User: The target is a VapC family toxin from a type II toxin-antitoxin system in Chloroflexota: MREIFADACFWIAFLNPRDAWHEVARLLYREYSSRRILTSEMVLAETLNFMSGYGAQGRLAAVNLIRGFEHTTNVKVAPQSSEQFWNAVDLYNSRPDQEWGFVDCASFQLMQAYGIREALTNDHHFTQAGFTILM

The starting binder is an antibody Fv: VH: EVQLVESGGGLVQPKGSLKLSCAASGFTFSEYNMNWVRQAPGKGLEWVARIRDKDHNYVTYYADSVKDRFTISRDDSQSMLYLQMNNLKTEDTAMYYCVRSGFDYWGQGTSVTVSS VL: DIQMTQSPASLSASVGETVTITCRASGNIGDNLAWFQQKQGKSPQLLVYNADILADGVPSRFSGSGSGTQYSLKINSLQPEDFGSYYCQHYDYSSVTFGGGTKLEIK

A model of the two together, with the target as the first chain:
């Protein structure tokens, strides 16, 4: 099975019962439990930052999700490196014609490096970068 | 098929040392965190130690009961997991299991008996 | 440190019955809970992870539920092969804690 990438909007939808995509995210996570899911420390940082405004329960839910990834067999969290950071800065700077955020740029480069073409996201920036979105 | 085969158990005296090994096959060993879990005769399961994968610099974690006495290590080139056990106590007597992250595959265990 | 309190410690039941085993965590652990079955003389086998996801090959008569601090494993329509010991497990990045276990015996 081919690997898939998971973006912050997927994790946020997964965590937040009031997100319009919540039920879809929960279903997709269960359906892809036999596939390898790649995510990154940058994506998780973005997820934590977003959940910071959701009170003690929302904050703890995000922390518990991330703590569980260290134990799972199908979710891999790519570690952050300085090289990845500066490569993403370069991509960010090289596309002034696009509105791609920094984390998106890092994600696109990570997907290219792993040969991943599909993403758990509803963010159209992934489509603009040539990837298939699954939400 | 995923296989984990432990070896190196046996009878050892208190304050002695023993090194357990686990040979892994059927999966990309370097991509998995690895664990040791033990079970004293007639007792429940007790997690012992974890070593993270290569991408996370092989960081290690230990249960309080074995900290500073046991050392978990791995050799990704040979797909081997190890547990060096020093200053052994009778309460370390147990079946020792090699377990990969996710805890979906366990070895059959190797028996360690610490007795005079 | 998270402590896991599993109950009952032992349970007798007849084939065809439905049984429930519970685990209580000392703090909120979210979905970071698994259930294992161990038959006498064998290694443990994963039944459920993420509190309610059945592991591959596990019969649908097993189900996990719960959130926060209270979790349950339910076994519908017990079969002869279901007897043995059951353990809950909390996991995070730095540590793993098992419950004390439940021995399920045929009546």
């Amino acid at each position: 099975m081919r690997e898939i990438f998971a973006d912050a909007c997927f994790w946020i939808a997964f965590l937040n019962p009031r997100d319009a995509w919540h039920e879809v995210a929960r279903l997709l996570y269960r359906e892809y439990s036999s596939r390898r899911i790649l995510t990154s420390e940058m994506v998780l940082a973005e997820t934590l930052n977003f959940m910071s405004g959701y009170g003690a329960q929302g904050r703890l839910a995000a922390v518990n999700l991330i703590r569980g990834f260290e134990h799972t067999t199908n979710v891999k969290v790519a570690p952050q490196s300085s090289e990845q950071f500066w490569n993403a800065v370069d991509l960010y700077n090289s596309r002034p014609d696009q509105e791609w955020g920094f984390v998106d740029c890092a994600s696109f480069q990570l997907m290219q490096a792993y040969g991943i073409r599909e993403a758990l996201t509803n963010d159209h920036h992934f489509t603009q970068a040539g990837f298939t979105i699954l939400m | 098929e995923v296989q984990l085969v432990e070896s190196g158990g046996g009878l050892v005296q208190p304050k002695g040392s023993l090194k357990l090994s686990c040979a892994a096959s059927g999966f990309t060993f370097s991509e998995y965190n690895m664990n040791w879990v033990r079970q004293a005769p007639g007792k429940g399961l007790e997690w012992v130690a974890r070593i993270r994968d290569k991408d996370h610099n092989y960081v290690t974690y230990y249960a309080d009961s074995v900290k500073d006495r046991f050392t978990i290590s791995r050799d990704d080139s040979q797909s081997m997991l190890y547990l060096q056990m020093n200053n052994l106590k009778t309460e370390d007597t147990a079946m020792y299991y090699c377990v990969r992250s996710g805890f979906d595959y366990w070895g059959q265990g190797t028996s360690v008996t610490v007795s005079s | 440190d998270i402590q896991m309190t599993q109950s009952p410690a032992s349970l007798s039941a007849s084939v065809g019955e439905t049984v429930t085993i519970t685990c209580r965590a000392s703090g909120n652990i979210g979905d970071n809970l698994a259930w294992f079955q161990q038959k006498q003389g064998k290694s443990p086998q994963l039944l459920v992870y993420n509190a309610d996801i059945l592991a591959d090959g596990v019969p649908s008569r097993f189900s996990g539920s719960g959130s926060g601090t209270q979790y349950s494993l339910k076994i519908n329509s017990l079969q002869p092969e279901d007897f043995g010991s059951y353990y809950c497990q909390h996991y995070d990045y730095s540590s793993v804690t098992f419950g004390g276990g439940t021995k399920l015996e045929i009546k």

Where do they meet?

Expert: The light chain lies against the target's helices, around Arg26, Arg30 and the stretch from Leu60 to His71. The heavy chain meets Glu70 and His71, loop residues Arg36 and Thr73, and Lys76 on a strand.

Binder residues carry H: for heavy or L: for light, and target residues have no prefix. Numbering is sequential along each chain. All structures and binding effects here are computed predictions, not laboratory measurements. Each round is compared with the parent, the best design so far.

User: What does H:Arg50Ser/L:Gly30Met do?

Expert: H:Arg50 in CDR-H2 only grazes His71, as L:Gly30 in CDR-L1 does Asn64. The pair is predicted to be very harmful, leaving no reliable binding pose. Such light contacts don't explain the loss, though methionine might crowd a loop shaped around glycine.

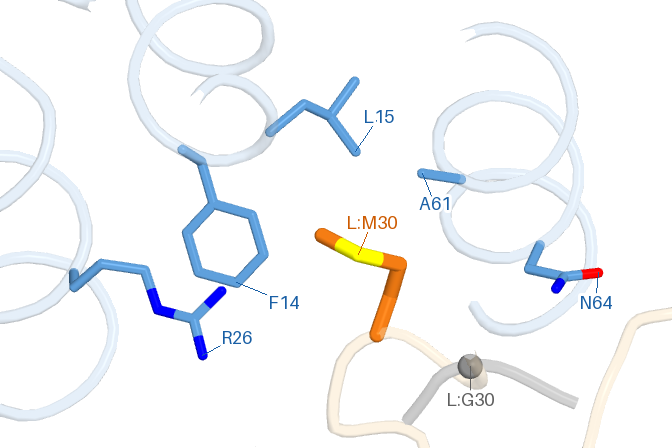
L:Gly30Met is shown with the old residue gray, the new one orange and target residues, including Phe14, Arg26 and Asn64, blue. Each close-up shows one of several predicted models, with close polar atoms joined by dashes; some don't hold up in repeat predictions, and the text doesn't count them.

User: And H:Glu31Met/L:Asp92Asn?

Expert: H:Glu31 in CDR-H1 forms a salt bridge with Arg36, and L:Asp92 in CDR-L3 rests against Arg67. This round is predicted to be severely harmful, and the Fv cannot be placed with confidence. Methionine cannot pair with arginine's charge, a plausible cause, but neither swap is tested alone.

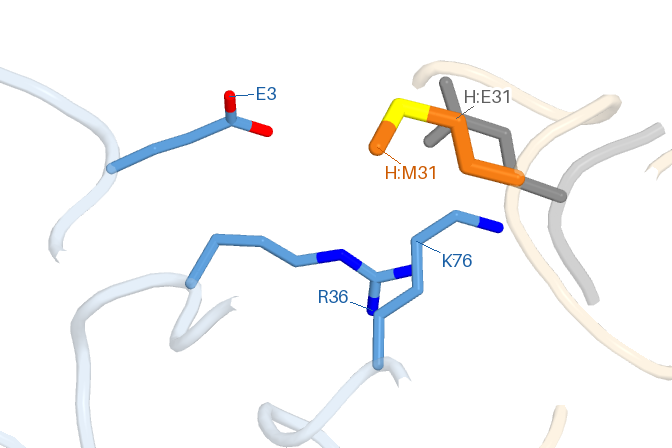
H:Glu31Met is shown with target Glu3, Arg36 and Lys76.

User: What about L:Asn32Leu/L:Tyr93Asp?

Expert: L:Asn32 hydrogen-bonds to the backbone of Asn64. L:Tyr93 lies against Arg67 and Glu70 and shares a backbone hydrogen bond with Arg67. Replacing both is predicted to be very harmful. No dependable pose emerges, perhaps because leucine's side chain cannot hydrogen-bond and aspartate puts a negative charge near Glu70.

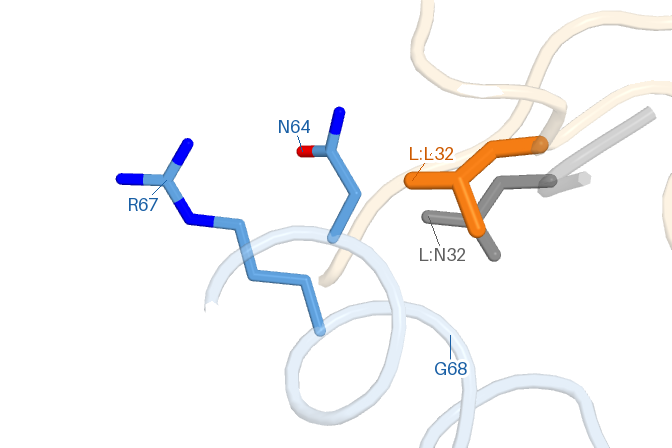
L:Asn32Leu appears with target Asn64, Arg67 and Gly68.

User: How does H:Ser101Arg/L:Tyr91Leu fare?

Expert: H:Ser101 in CDR-H3 brushes His71 and Thr73, while L:Tyr91 covers Gly68 and His71. The combination is predicted to be harmful, and the new contacts are too uncertain to read. Leucine may cover that helix surface less well than a flat ring, or arginine may fit poorly.

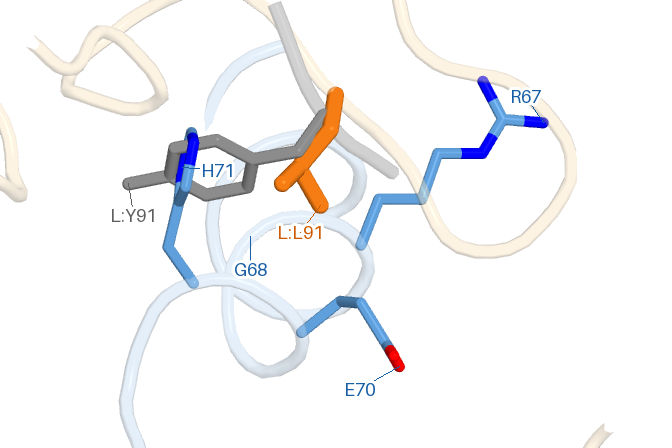
L:Tyr91Leu is drawn with target Arg67, Gly68, Glu70 and His71.

User: What happens with H:Ser101Gln/H:Gly102His?

Expert: Beside that lightly engaged serine, H:Gly102 bonds backbone to backbone with His71. These swaps are predicted to be harmless but bring no clear gain, so the starting design remains the parent.

H:Gln101 contacts Glu70 and hydrogen-bonds to its backbone, while its own backbone bonds to His71. H:His102 lies against His71, Thr72 and Thr73. Elsewhere, L:Tyr49 gains a hydrogen bond to Thr73, and L:Asn50 one to Thr72. The new bonds may only repay the cost of stripping water from polar groups.

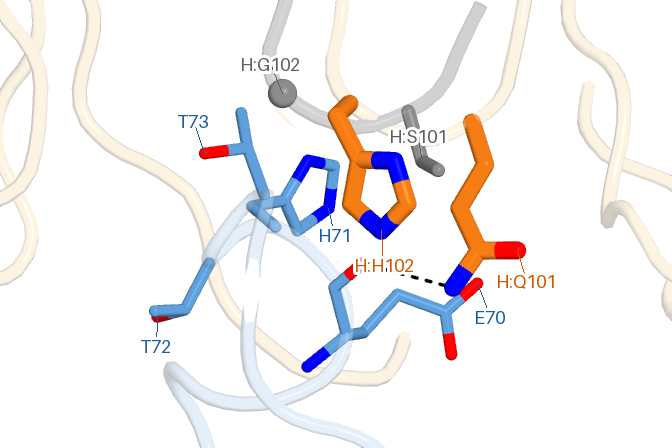
H:Ser101Gln/H:Gly102His is shown with target Glu70, His71, Thr72 and Thr73.

User: And H:Asn33Gly/L:Asp92Gly?

Expert: H:Asn33 just reaches Glu70, and L:Asp92 sits against Arg67. The change is predicted to be strongly harmful, with no trustworthy pose. Two glycines could loosen their loops, making the bound shape costlier to adopt.

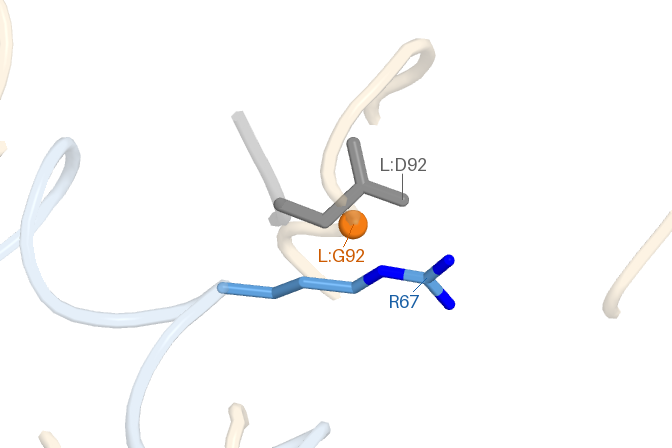
L:Asp92Gly appears with target Arg67.

User: What does L:Ile29Asn/L:Asp31Gln do?

Expert: L:Ile29 skims Asn64, and L:Asp31 makes a salt bridge with Arg26. Together the swaps are predicted to be very harmful, and the binder's placement becomes uncertain. Glutamine lacks the charge for that bridge, and a polar residue at L:29 may unsettle CDR-L1.

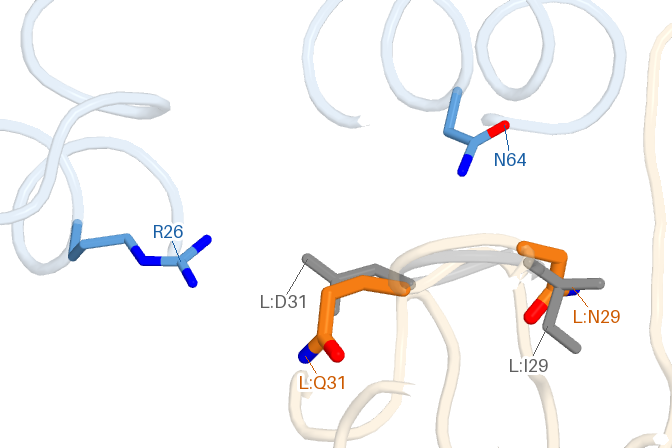
L:Ile29Asn/L:Asp31Gln is drawn with target Arg26 and Asn64.

User: What about H:Asp55Trp/H:His56Tyr?

Expert: In CDR-H2, H:Asp55 forms a salt bridge with Lys76, and H:His56 grazes Val77. This pair is predicted to be helpful and becomes the parent.

H:Trp55 spreads over Leu38, Lys76, Val77, Ala78, Pro79 and Tyr114, and H:Tyr56 hydrogen-bonds to the backbone of Val77. Meanwhile, H:Asp53 takes over the bridge to Lys76. The likely benefit is burying a largely nonpolar patch while keeping a charge pair, though the two swaps' shares cannot be separated.

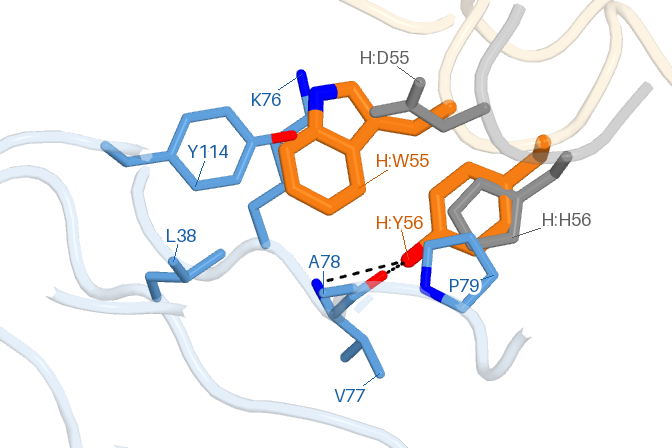
H:Asp55Trp/H:His56Tyr is shown with target Leu38, Lys76 through Pro79, and Tyr114.

User: How does H:Ser101Gly/L:Ile53Leu fare?

Expert: H:Ser101 now lightly touches Glu70, His71 and Thr73, and L:Ile53 in CDR-L2 leans on Arg30. The round is predicted to be harmful, so the parent stays. Both new residues keep those contacts, but neighbouring H:Gly102 loses its backbone bond to His71. Consecutive glycines may leave CDR-H3 too flexible to hold it.

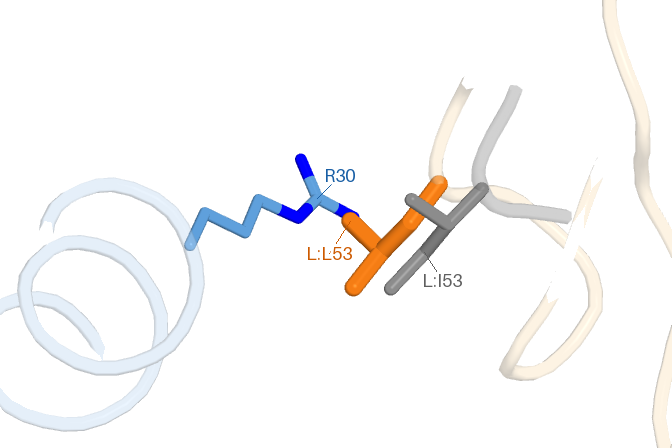
L:Ile53Leu appears with target Arg30.

User: And H:Tyr56Gly/L:Ala34Lys?

Expert: H:Tyr56 bonds to the Val77 backbone, whereas L:Ala34 has no consistent target contact. The pair is predicted to be highly harmful and is dropped.

H:Gly56 loses touch with the target, while L:Lys34 hydrogen-bonds to the His71 backbone. Among other shifts, H:Arg50 moves its packing from Glu70 to His71, and H:Phe103 leaves His71. Losing the tyrosine, forcing a charge into a confined space, or both could be responsible.

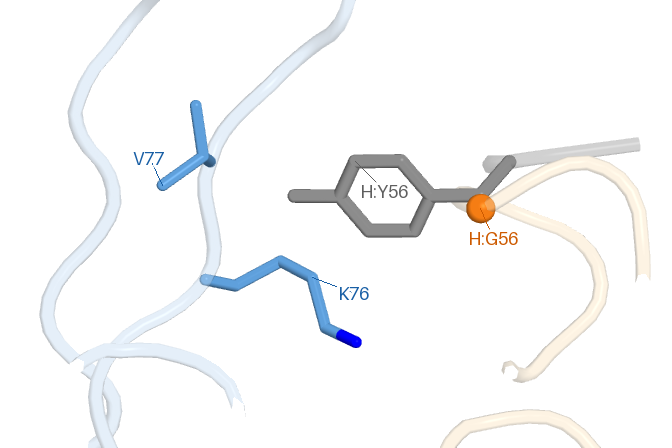
H:Tyr56Gly is drawn with target Lys76 and Val77.

User: What happens with L:Asp92Val/L:Val96Pro?

Expert: L:Asp92 rests on Arg67, and L:Val96, also in CDR-L3, makes no lasting target contact. These swaps are predicted to be helpful, and both are carried forward.

L:Val92 settles against Asn64 and L:Pro96 against His71. H:Arg50 also packs against His71, H:Tyr56 gains a hydrogen bond to Glu41, and H:Asn33 shifts its Glu70 bond to that residue's backbone. In exchange, H:Phe103 leaves His71 and L:Tyr93 loses its backbone bond to Arg67. Valine and proline both restrict backbone motion, so they may steady the loop while adding nonpolar contact.

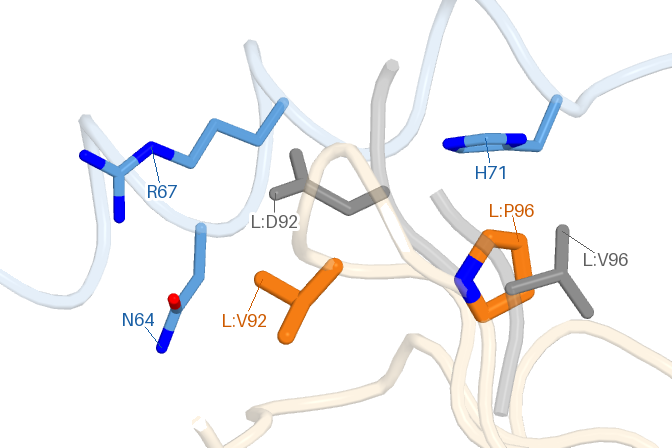
L:Asp92Val/L:Val96Pro is shown with target Asn64, Arg67 and His71.

User: What does L:Tyr49His do?

Expert: L:Tyr49 is a framework residue that just brushes Ser33. The swap is predicted to be helpful and joins the parent. Histidine touches Ser33 just as lightly, so the contacts don't explain the gain.

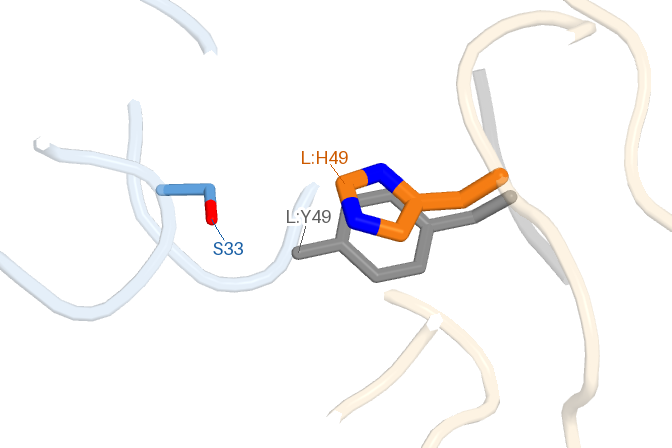
L:Tyr49His appears with target Ser33.

User: What about L:Ile29Val/L:Asn32Gly?

Expert: L:Ile29 grazes Asn64, and L:Asn32 hydrogen-bonds to that residue's backbone. Shrinking both is predicted to be harmful, and neither swap is kept. L:Val29 retains the faint contact, but L:Gly32 no longer engages the target, making the lost bond a likely contributor.

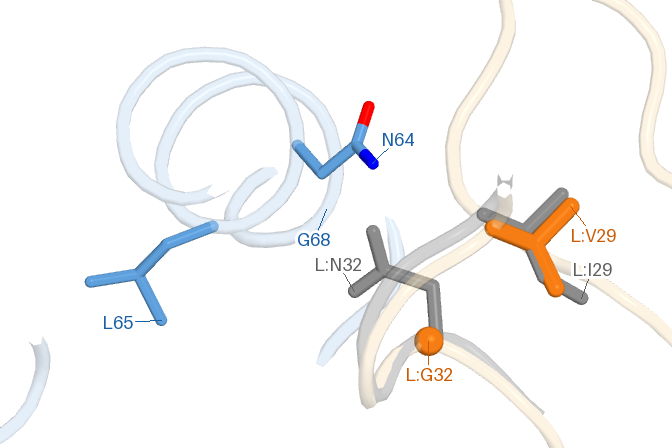
L:Ile29Val/L:Asn32Gly is drawn with target Asn64, Leu65 and Gly68.

User: How does H:Asp53Ser/L:Ile29Ser fare?

Expert: H:Asp53 holds the salt bridge to Lys76, and L:Ile29 still skims Asn64. This round is predicted to be very harmful, so the parent stands. H:Ser53 has no stable target contact, while L:Ser29 still brushes Asn64. The broken bridge probably matters, though isoleucine may also support its own loop.

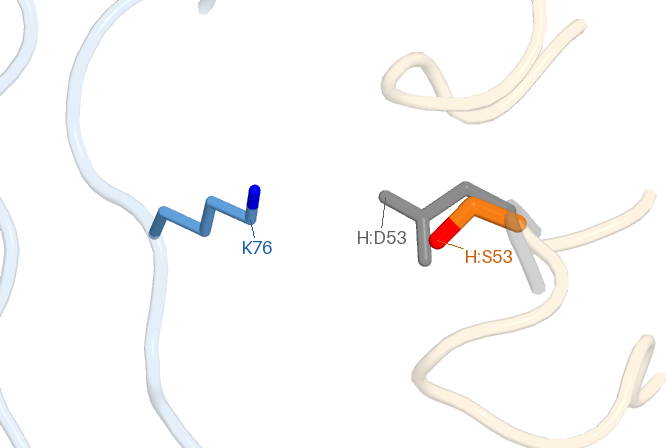
H:Asp53Ser is shown with target Lys76.

User: And H:Tyr32Phe?

Expert: H:Tyr32 in CDR-H1 lies against Thr73. Removing its hydroxyl is predicted to be harmless, with essentially no change, and the parent is retained. Phenylalanine makes the same contact, suggesting that the ring is enough.

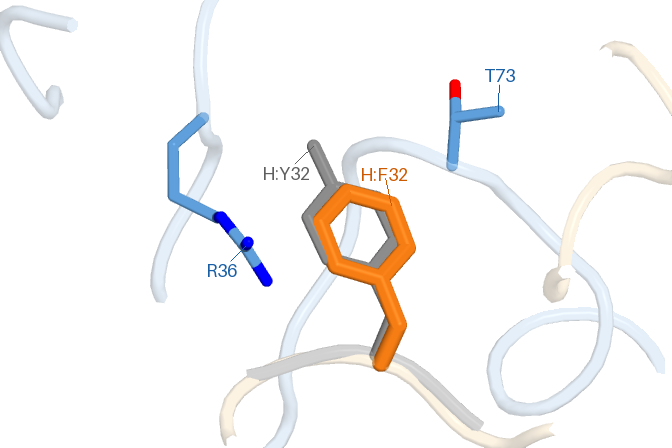
H:Tyr32Phe appears with target Arg36 and Thr73.

User: Which design comes out best overall?

Expert: The one carrying H:Asp55Trp/H:His56Tyr/L:Tyr49His/L:Asp92Val/L:Val96Pro. It is predicted to be far better than the start, with a confidently modelled interface.

Its sequence is: VH: EVQLVESGGGLVQPKGSLKLSCAASGFTFSEYNMNWVRQAPGKGLEWVARIRDKWYNYVTYYADSVKDRFTISRDDSQSMLYLQMNNLKTEDTAMYYCVRSGFDYWGQGTSVTVSS VL: DIQMTQSPASLSASVGETVTITCRASGNIGDNLAWFQQKQGKSPQLLVHNADILADGVPSRFSGSGSGTQYSLKINSLQPEDFGSYYCQHYVYSSPTFGGGTKLEIK

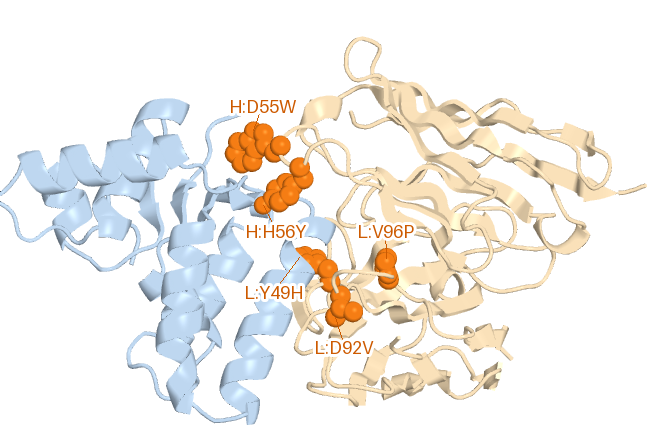
The whole final complex is shown with the target pale blue, the binder pale orange and side chains that differ from the start as orange spheres.

User: What does this target want from a binder?

Expert: The predictions favor aromatic residues at the strand around Val77, with tryptophan at H:55 covering the nonpolar patch and tyrosine at H:56 bonding to the backbone. Along the helix, they favor surrounding His71 with L:Tyr91, L:Pro96, H:Arg50 and the H:Gly102 backbone, while L:Tyr93 lies on Arg67 and L:Asn32 bonds to Asn64. Valine at L:92 is favored together with that proline, and histidine at L:49 for reasons that remain unclear.

They also favor acidic partners for the target's basic residues: H:Glu31 for Arg36, H:Asp53 for Lys76, L:Asp31 for Arg26 and L:Asp52 for Arg30, although L:Asp52 is never varied.

They argue against leaving those charges unpaired, introducing glycine into contact loops, replacing L:Ile29, or adding long positive side chains near His71. Extra polar contacts from CDR-H3 bring no predicted gain. Since most swaps come in pairs, these preferences are firmer for the combinations than for any one position.